# A nanobody against an ASCH domain-containing protein, position by position

The target is an ASCH domain-containing protein from Klosneuvirinae.

Target sequence: MDKIVLSKEIQQPYLDWIKSGEKVYEGRLKTKIEEWGLKIGRRIKFYDKENPDSWVLIDVTSLPTFADFGTAYDVLGSELIPHKTKNEVIKLYNDLFHNSDEKINDTEPSQMIKDKGVIAFGMRVITMRPLLQ

Starting nanobody sequence: QVQLVESGGGLVQAGGSLRLSCVVSGSTISNQRVGWYRQAPGKQRELVAAITIGGSTVYVDSVKGRFTISKDNAKKTVYLQMNSLKPEDTADYFCNLLIRAYGPEEVWGQGTQVTVSS

Computed backbone of the complex, before any changes:
């Protein structure tokens, strides 16, 4: 085991969707992934900040790049974000990633996303805290 | 082990056409996302086109109506038909299997160069 485990918070319901196998890819700005030093084979512990006993341990399996989250969703579909439409995905990520003075249009990516690009890294679940017995 | 070999690139005048091929060995492609990326000098690699697991096609706006992605599962080959080529299409072109969590790790071939002259 390469033994450096990154610990990152993630919100529900995304944590539970990773645990269930519905969510296979995690999308972030490319610059954030570079800041993490993320590479294939790295291990991440995702946890719920409000319930830290809920967590999943994953290995990174791929690091595909995309111009924006809408294009990533066109290719990856529900494995990027289950139970959401393309426009809901675009809005979700625009709300998270935009310049402070930017006027947001929910039909296209924010300027921050256009400038930085996206990595939607693939995940293999290694182990998790069981949901319930 | 999975290997990807791209071919069909070359020099072409603006308005011309090329057909790229990508032969996959060591895996099937029938239940995989497959795609074409390109990389121009000094730029990051960008998606061009993909076929989803459900069989639908995805194109970036700059190539819609001009490029067509297809595959032949029996020949394990992915194609990119490029029509109405423009100088801004000049790049190295790479095919890729966009790996699911249970598949092999991400693999890239060596690419094939496309140069579009004005």
């Amino acid at each position: 085991m390469d033994k450096i485990v990154l610990s990152k918070e993630i919100q529900q319901p995304y944590l539970d969707w990773i645990k269930s196998g519905e969510k296979v890819y995690e999308g972030r700005l490319k610059t954030k992934i570079e800041e993490w030093g993320l590479k294939i084979g790295r291990r991440i512990k995702f946890y719920d900040k409000e319930n830290p006993d809920s967590w999943v341990l994953i290995d990174v399996t791929s690091l595909p790049t995309f111009a924006d989250f809408g294009t990533a969703y066109d290719v990856l579909g529900s494995e990027l974000i289950p139970h959401k439409t393309k426009n809901e995905v675009i809005k979700l990520y625009n709300d998270l990633f935009h310049n402070s003075d930017e006027k947001i249009n929910d039909t296209e990516p924010s300027q921050m996303i256009k400038d930085k690009g996206v990595i939607a890294f693939g995940m293999r679940v290694i182990t998790m805290r069981p949901l319930l017995q | 082990q999975v290997q990807l070999v791209e071919s069909g690139g070359g020099l072409v005048q603006a308005g011309g056409s090329l057909r790229l091929s990508c032969v996959v060995s060591g895996s099937t492609i029938s239940n995989q996302r497959v795609g074409w990326y390109r990389q121009a000098p000094g730029k990051q690699r960008e998606l061009v086109a993909a076929i989803t697991i459900g069989g639908s096609t995805v194109y970036v706006d700059s190539v819609k109506g001009r490029f067509t992605i297809s595959k032949d599962n029996a020949k394990k080959t992915v194609y990119l038909q490029m029509n109405s080529l423009k100088p801004e299409d000049t790049a190295d072109y790479f095919c890729n299997l966009l790996i699911r969590a249970y598949g092999p790790e991400e693999v890239w071939g060596q690419g094939t160069q496309v140069t579009v002259s004005s």

Structures and outcomes alike are computed here: a structure prediction model's view of the interface, not a laboratory assay, decides how each mutant fares. Residues are numbered sequentially along each chain as shown.

## Position 98, early in CDR3

How does the Leu98Val mutant compare with the starting design in its predicted affinity for the target? Leu98 of the binder makes only glancing contact with the target's Tyr25, Pro64 and Val75. The change keeps a nonpolar side chain but makes it slightly smaller.

Result: it outperforms the starting design, by a plain margin in the predictions, and becomes the working design. Val98 itself does little, just grazing Tyr25. The larger difference is that the modelled binder sits differently on the target. Binder Pro104 now packs against Val24 and Tyr25, and its backbone hydrogen-bonds to Thr61. In exchange, binder Arg33 gives up its hydrogen bonds to the backbone of Val75 and Leu76. The smaller side chain may permit this shift, though the contacts cannot prove it.

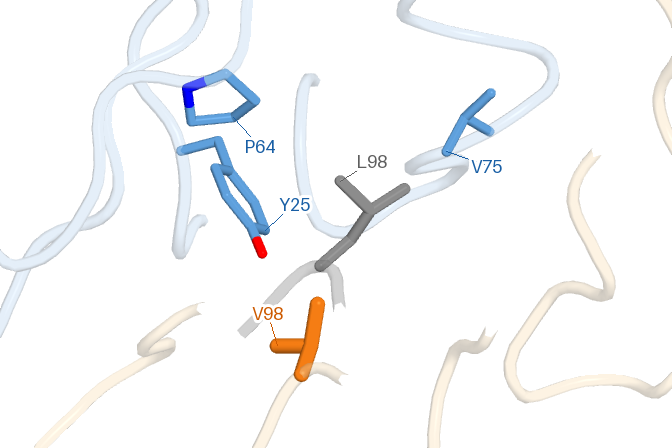
Close-up of Leu98Val, with the old side chain in gray, the new one in orange and the target's Tyr25, Pro64 and Val75 in blue. The close-ups each come from a single predicted structure, whose polar contacts are dashed; the description keeps to bonds found in a majority of the models.

## Position 104, the CDR3 proline

What does Pro104Thr do to the binder's predicted affinity? In the working design, Pro104 packs against the target's Val24, Tyr25 and Gly122, while its backbone hydrogen-bonds to Thr61 and Ser62. Threonine is also compact, but it carries a hydroxyl group and lacks proline's rigid ring.

Result: the change lowers it, and by a large step in the predictions. The working design stays as it is. The model no longer finds a placement it trusts, so there are no new contacts to read. A likely reason is that a polar, more flexible residue suits this partly greasy patch less well.

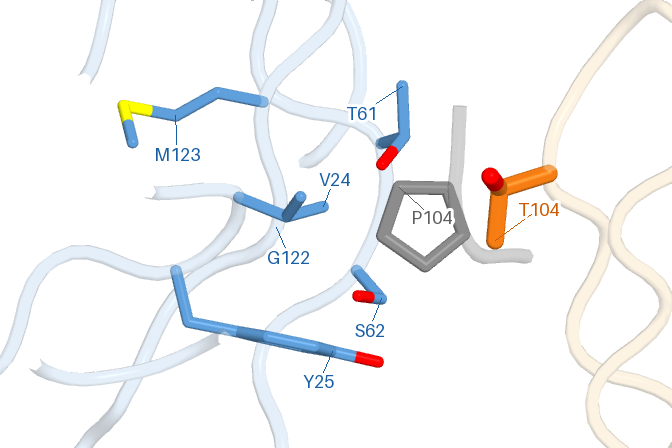
Close-up of Pro104Thr, laid onto the earlier design's pose, with target residues Val24, Tyr25, Thr61, Ser62, Gly122 and Met123.

With Tyr102Glu and Pro104Gly made together, does the binder become less sticky toward the target? Tyr102 only brushes the target's Thr61 and Arg124, and the change swaps its aromatic ring for a negative charge. Pro104 has the packing and backbone hydrogen bonds just described, and glycine offers no side chain to replace it.

Result: yes, much less sticky, as predicted. The working design is kept. No reliable arrangement of the two partners emerges. Losing the proline ring is a plausible cause, but this mutant alone cannot divide the blame between its two changes.

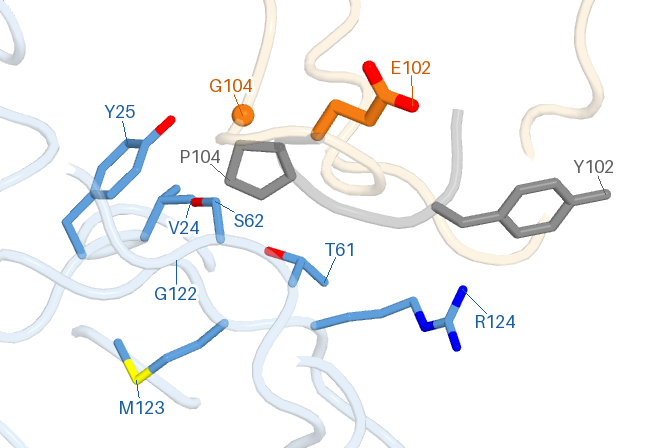
Close-up of Tyr102Glu and Pro104Gly, with target residues Val24, Tyr25, Thr61, Ser62, Gly122, Met123 and Arg124.

If Pro104Gly were made by itself, would the binder lose its grip? Tyr102 now stays in place, so the question is only about the proline that packs on Val24, Tyr25 and Gly122.

Result: yes, its grip is predicted to loosen greatly, and the working design does not change. Again the modelled complex is too uncertain to yield contacts. The glycine change is therefore enough to cause a large loss without any help from position 102. Glycine removes the nonpolar surface and adds flexibility, and either could matter.

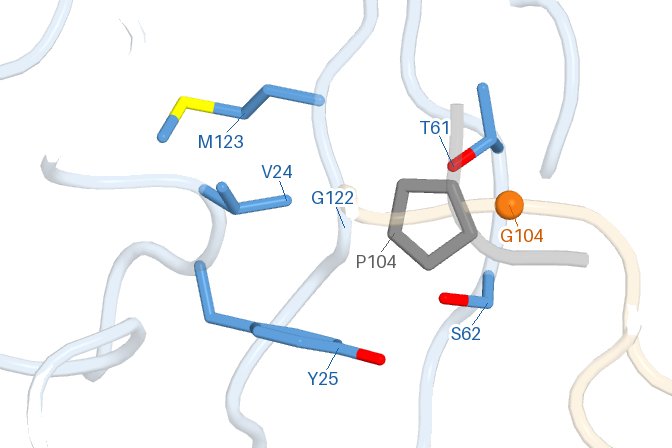
Close-up of Pro104Gly alone, laid onto the earlier design's pose, with target residues Val24, Tyr25, Thr61, Ser62, Gly122 and Met123.

## Position 58 in CDR2, and position 106 in CDR3

How would you characterise the effect of Val58Lys on binding? Val58 packs against Asp74 and Val75, both on a helix of the target. Lysine is longer and positively charged, and one of its neighbours would be the acidic Asp74.

Result: unfavourable, with predicted binding suffering badly, so the working design stands. The model offers no dependable pose. Opposite charges attract, yet the nearby aspartate does not rescue this mutant. Perhaps the long, charged chain is a poor substitute for a small, greasy one beside Val75.

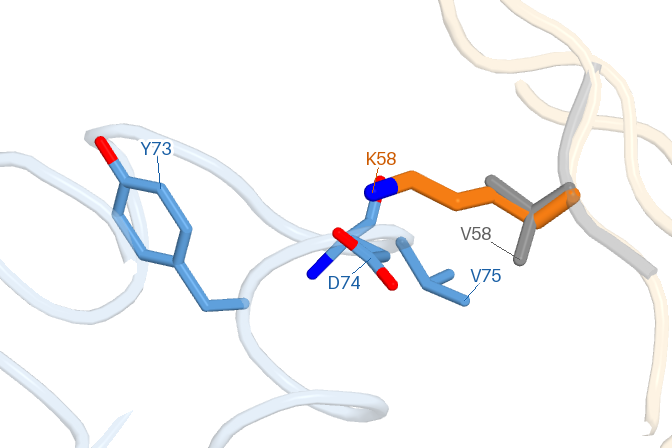
Close-up of Val58Lys, laid onto the earlier design's pose, with target residues Tyr73, Asp74 and Val75.

Does the double mutant Val58His, Pro104Gln count as increased, decreased or unchanged in binding? Val58 packs on the target's Asp74 and Val75. Pro104 packs on Val24, Tyr25 and Gly122 and hydrogen-bonds through its backbone to Thr61 and Ser62. Both replacements are larger and more polar.

Result: decreased, and strongly so in the predictions. The working design carries on unchanged. Confidence in the complex is lost, and with it any view of new contacts. Polar groups in two nonpolar places may explain this, but neither change is tested alone, so the loss belongs to the pair.

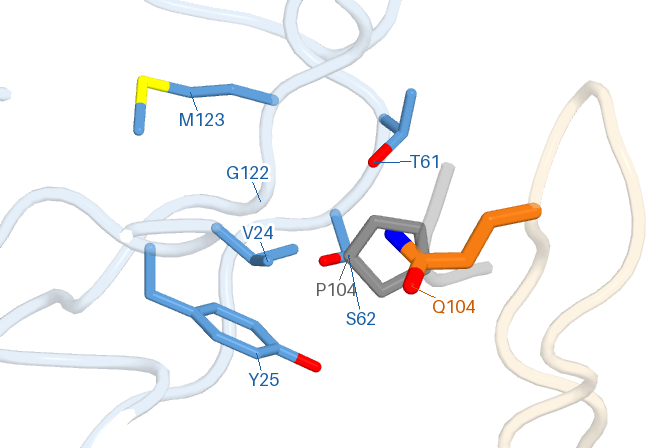
Close-up of Pro104Gln from this double mutant, laid onto the earlier design's pose, with target residues Val24, Tyr25, Thr61, Ser62, Gly122 and Met123.

How does the Glu106Asp mutant compare with the working design in predicted affinity? Glu106 sits late in CDR3 and packs against Pro64, in a loop of the target. Aspartate keeps the negative charge on a side chain one carbon shorter.

Result: it falls far short of the working design, which remains in place. This is a prediction worth pausing over, because the change looks so mild. No convincing pose survives it. Since the charge is retained, the lost length is the likeliest reason: the shorter chain may not cover Pro64 in the same way.

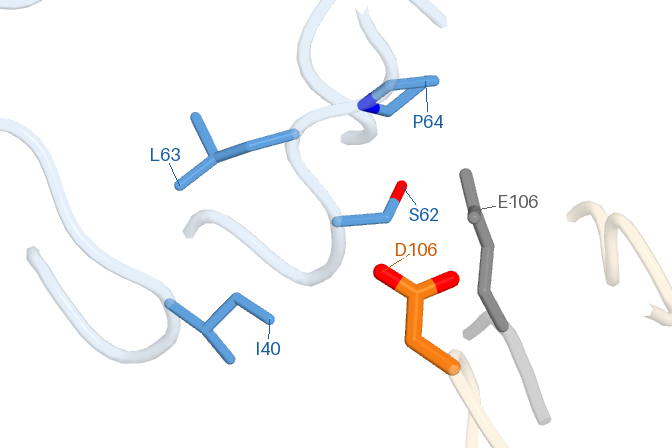
Close-up of Glu106Asp, laid onto the earlier design's pose, with target residues Ile40, Ser62, Leu63 and Pro64.

What does Val58Tyr do to the binder's predicted affinity? The valine packs on Asp74 and Val75 of the target. Tyrosine, a common contact residue in antibodies, brings a large aromatic ring and a hydroxyl group.

Result: it lowers it by a wide margin, and the working design is retained. The model cannot place this mutant with confidence. The bulk of the ring is a reasonable suspect, since valine is much smaller.

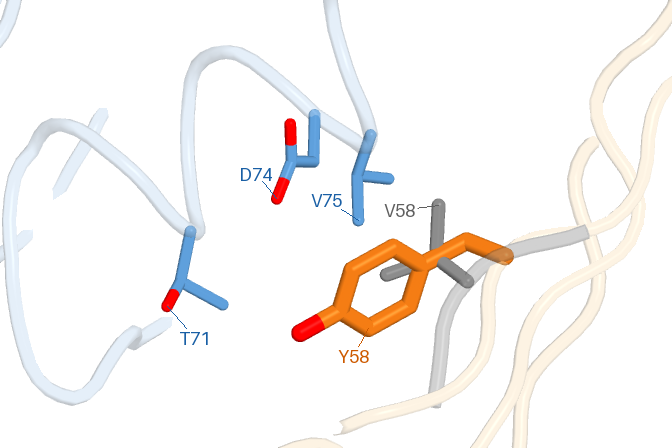
Close-up of Val58Tyr, with target residues Thr71, Asp74 and Val75.

## Positions 102, 105 and 106, the later part of CDR3

With Tyr102Glu and Glu105Arg made together, does the binder become less sticky? Tyr102 grazes the target's Thr61 and Arg124, and Glu105 grazes Thr61. One change introduces a negative charge and the other turns a negative charge into a positive one.

Result: no, it becomes stickier, a plain gain in the predictions, and both changes enter the working design. The new contacts remain light: Glu102 still touches Thr61 and Arg124, and Arg105 touches Thr61 and Ser62. A negative charge near the target's positive Arg124 may help, but contacts this slight do not fully explain the gain. The two changes come as a pair, so neither earns the credit alone.

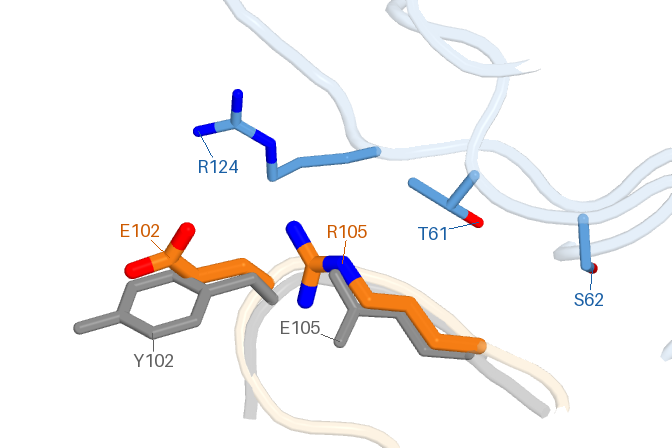
Close-up of Tyr102Glu and Glu105Arg, with target residues Thr61, Ser62 and Arg124.

If Glu106Lys were made, would the binder lose its grip? Glu106 still packs on the target's Pro64. Lysine is also a long side chain, but its charge is positive.

Result: yes, the predicted grip loosens greatly, and the working design keeps its glutamate. The modelled complex becomes unreliable, so no new contacts can be named. Here length is largely preserved and charge is reversed, which makes charge the likely culprit. Set beside Glu106Asp, this suggests that position 106 needs both the length and the acid.

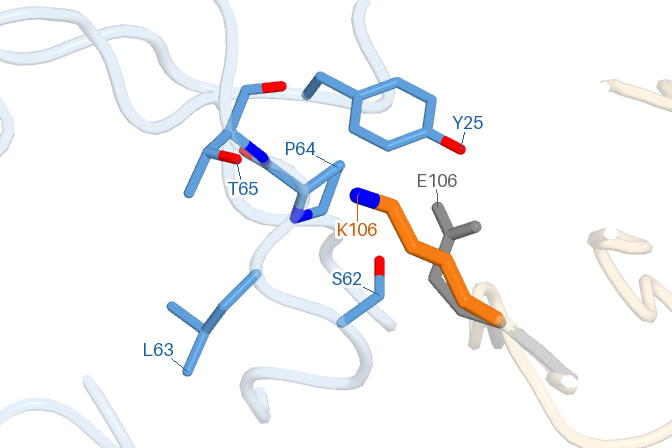
Close-up of Glu106Lys, laid onto the earlier design's pose, with target residues Tyr25, Ser62, Leu63, Pro64 and Thr65.

## Position 100, facing the target's Glu79

How would you characterise the effect of Arg100Gly on binding? Arg100, in CDR3, forms a salt bridge with Glu79, in a loop of the target. Glycine has neither charge nor side chain.

Result: unfavourable, with a large predicted loss, and the working design holds its place. The model gives no firm pose. The simplest inference is that Glu79 loses its oppositely charged partner, although glycine's added flexibility could also contribute.

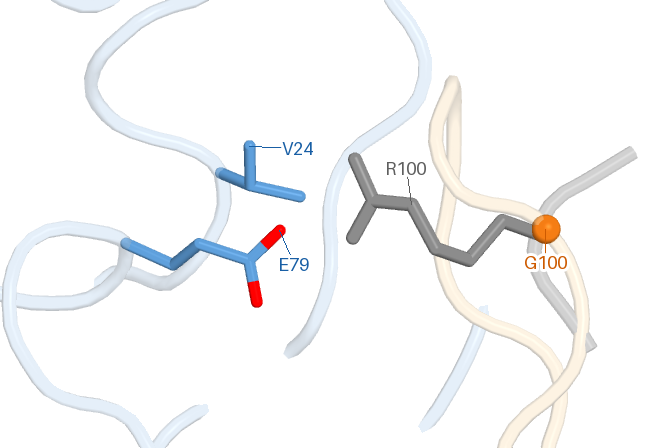
Close-up of Arg100Gly, laid onto the earlier design's pose, with target residues Val24 and Glu79.

Does Arg100Ala count as increased, decreased or unchanged? The same salt bridge to the target's Glu79 is at stake. Alanine also removes the charge, but it is less flexible than glycine.

Result: decreased, again by a large amount in the predictions. The working design is untouched. Once more, the complex cannot be modelled with confidence. Because alanine fares as badly as glycine, the missing charged side chain looks a better explanation than flexibility alone.

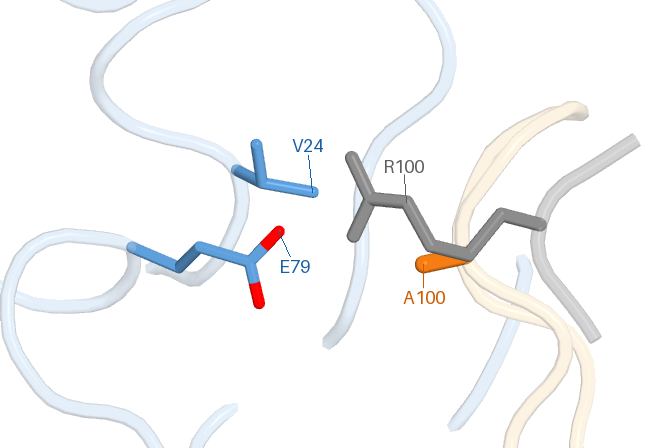
Close-up of Arg100Ala, laid onto the earlier design's pose, with target residues Val24 and Glu79.

How does the Pro104Ala mutant compare with the working design in predicted affinity? Pro104 still packs on the target's Val24, Tyr25 and Gly122, with backbone hydrogen bonds to Thr61 and Ser62. Alanine is nonpolar too, but smaller and without the ring.

Result: it falls far short, and the working design is kept. No trustworthy placement remains. Being nonpolar is evidently not enough in these predictions, so the size and stiffness of proline's ring probably matter as well.

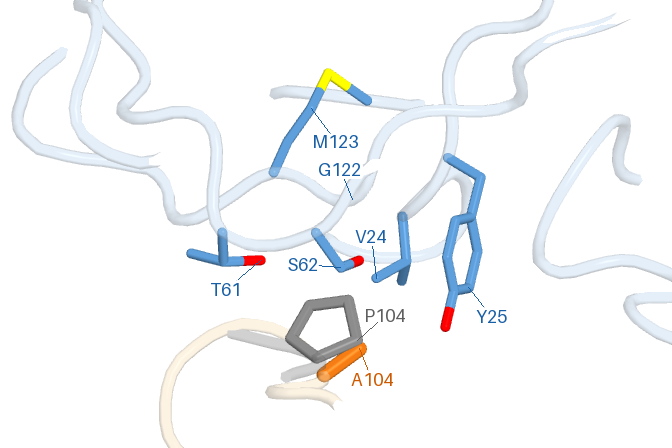
Close-up of Pro104Ala, laid onto the earlier design's pose, with target residues Val24, Tyr25, Thr61, Ser62, Gly122 and Met123.

What does the double mutant Arg100Glu, Glu106Ile do to predicted affinity? Arg100 holds the salt bridge with the target's Glu79, and Glu106 packs on Pro64. The first change reverses a charge, and the second replaces an acid with a greasy, branched side chain.

Result: it lowers it greatly, and neither change is carried forward. The predicted complex falls apart into uncertainty. Glutamate at 100 would set like charge against like at Glu79, a probable handicap. The share due to isoleucine cannot be separated.

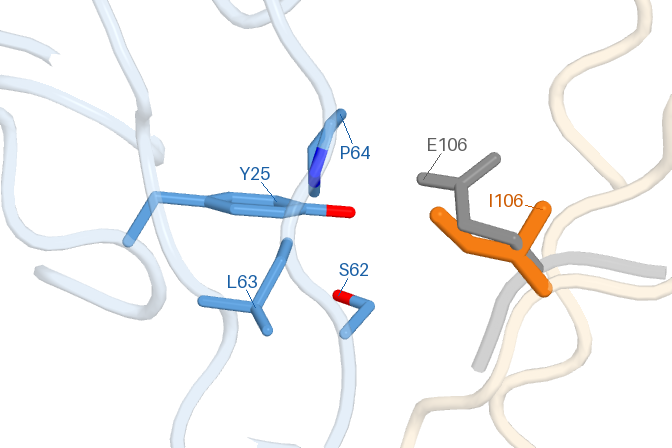
Close-up of Glu106Ile from this double mutant, laid onto the earlier design's pose, with target residues Tyr25, Ser62, Leu63 and Pro64.

## CDR2 and its neighbours, revisited

With Val58Ser, does the binder become less sticky? Val58 packs on the target's Asp74 and Val75. Serine is small like valine, but polar.

Result: yes, far less sticky according to the predictions, so valine stays in the working design. The model again commits to no pose. Bulk cannot be the problem this time, which points to the loss of nonpolar surface beside Val75.

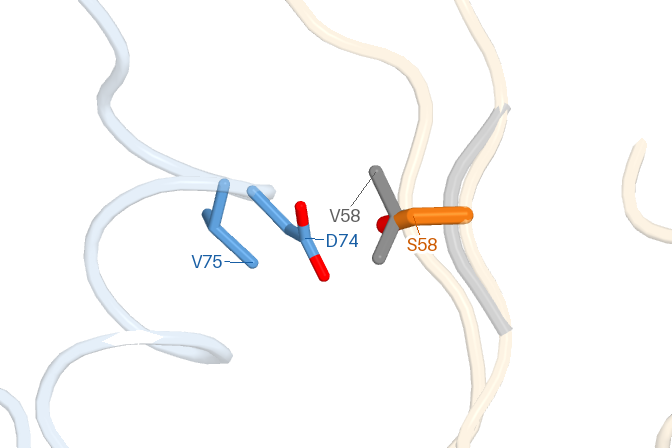
Close-up of Val58Ser, laid onto the earlier design's pose, with target residues Asp74 and Val75.

If Arg33Tyr and Val58Leu were made together, would the binder lose its grip? Arg33, in CDR1, hydrogen-bonds to the target's Tyr25 and packs on Val75. Val58 packs on Asp74 and Val75. The first change gives up a positive charge for an aromatic ring, and the second adds a little nonpolar bulk.

Result: yes, its predicted grip loosens greatly, and the working design stays put. There is no confident structure from which to read contacts. Losing the arginine's charge may hurt, and leucine may be too large, but the pair leaves both ideas untested.

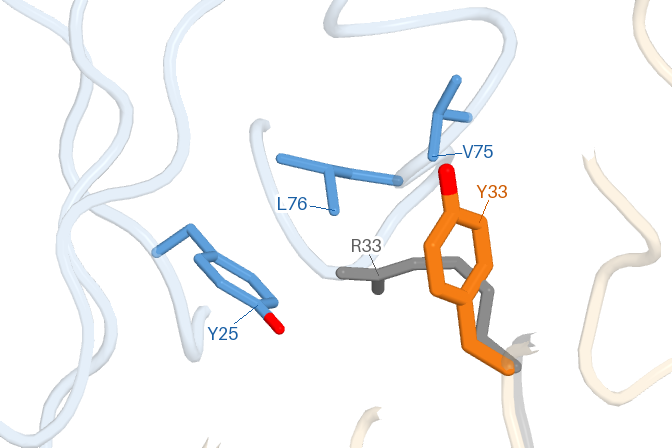
Close-up of Arg33Tyr from this double mutant, laid onto the earlier design's pose, with target residues Tyr25, Val75 and Leu76.

How would you characterise the effect of Arg100Asn with Pro104Thr? Arg100 pairs with the target's Glu79, while Pro104 packs on Val24, Tyr25 and Gly122 and hydrogen-bonds through its backbone to Thr61 and Ser62. Asparagine is polar but uncharged.

Result: unfavourable, with a large predicted loss, and the working design does not move. The pose is lost here too. Pro104Thr already costs a great deal by itself in an earlier background, so asparagine's own effect stays hidden. It does lack the charge needed for a salt bridge.

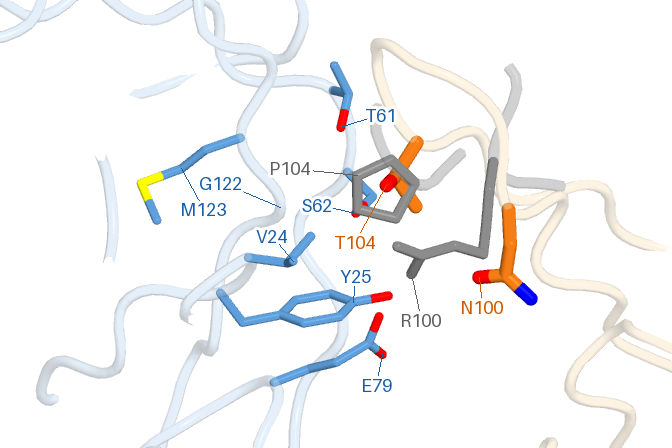
Close-up of Arg100Asn and Pro104Thr, laid onto the earlier design's pose, with target residues Val24, Tyr25, Thr61, Ser62, Glu79, Gly122 and Met123.

## Position 98 in the current background

Does Val98Leu count as increased, decreased or unchanged? Val98 only grazes the target's Tyr25. The change restores the starting residue, now alongside Glu102 and Arg105.

Result: increased, by a large predicted margin, and leucine joins the working design. Leu98 now packs on Tyr25. Elsewhere, Arg33 regains its hydrogen bonds to the backbone of Val75 and Leu76 and packs on Leu76. Leucine's larger nonpolar surface probably helps against the aromatic ring. Yet valine is favoured over leucine in the starting background, so the value of this residue depends on its surroundings, and the contacts do not fully say why.

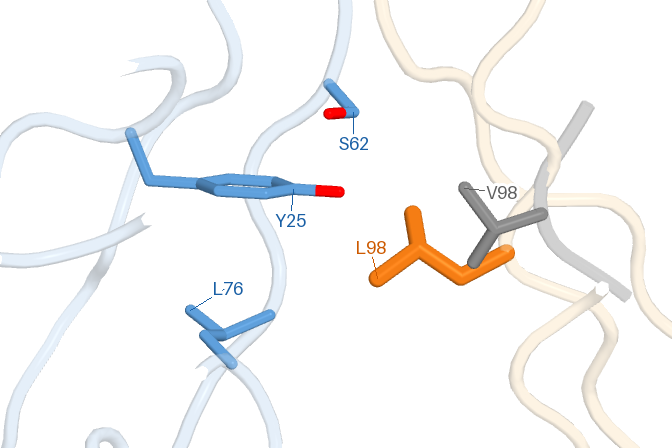
Close-up of Val98Leu, with target residues Tyr25, Ser62 and Leu76.

This last mutant is the overall best, and it is predicted to bind far better than the starting design. With leucine back at 98, it differs from the start only by Tyr102Glu and Glu105Arg.

Final design: QVQLVESGGGLVQAGGSLRLSCVVSGSTISNQRVGWYRQAPGKQRELVAAITIGGSTVYVDSVKGRFTISKDNAKKTVYLQMNSLKPEDTADYFCNLLIRAEGPREVWGQGTQVTVSS

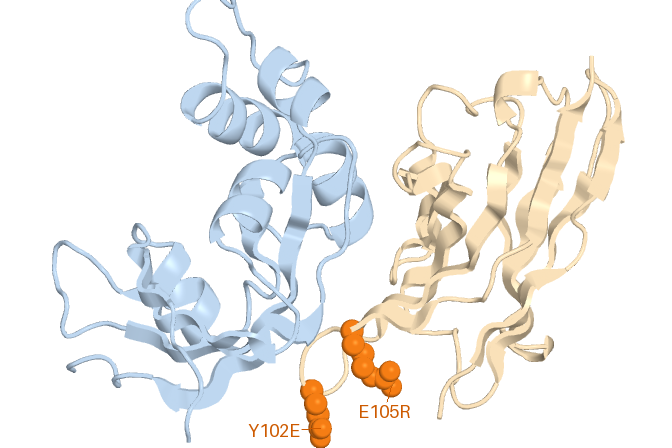
The whole final complex, with the target in pale blue, the binder in pale orange and the side chains that differ from the start as orange spheres.

## What this target wants from a binder

The predictions favor keeping proline at 104, against Val24, Tyr25 and Gly122. Threonine, glycine and alanine each fail there alone, so neither small size nor nonpolar character is sufficient. At 58, beside Asp74 and Val75, they favor a compact, nonpolar valine: lysine, tyrosine and serine all lose heavily. Histidine and leucine are seen only in pairs, so their own effects remain open.

Position 100 calls for a positive side chain facing Glu79, and removing it is costly. Position 106, by Pro64, favors glutamate specifically, as a shorter acid and a positive chain both fail. Arg33 makes several contacts in the final model, including a salt bridge with Glu79, but its only replacement comes with a second change, so its importance is likely rather than shown.

Position 98 favors leucine against Tyr25 in the final background, though not in the starting one. The lightly touching positions 102 and 105 have room for improvement, and glutamate and arginine are favored there as a pair. The broad advice is to preserve the close-packed and charge-paired residues, to explore the edges, and to retest an earlier choice once its surroundings change.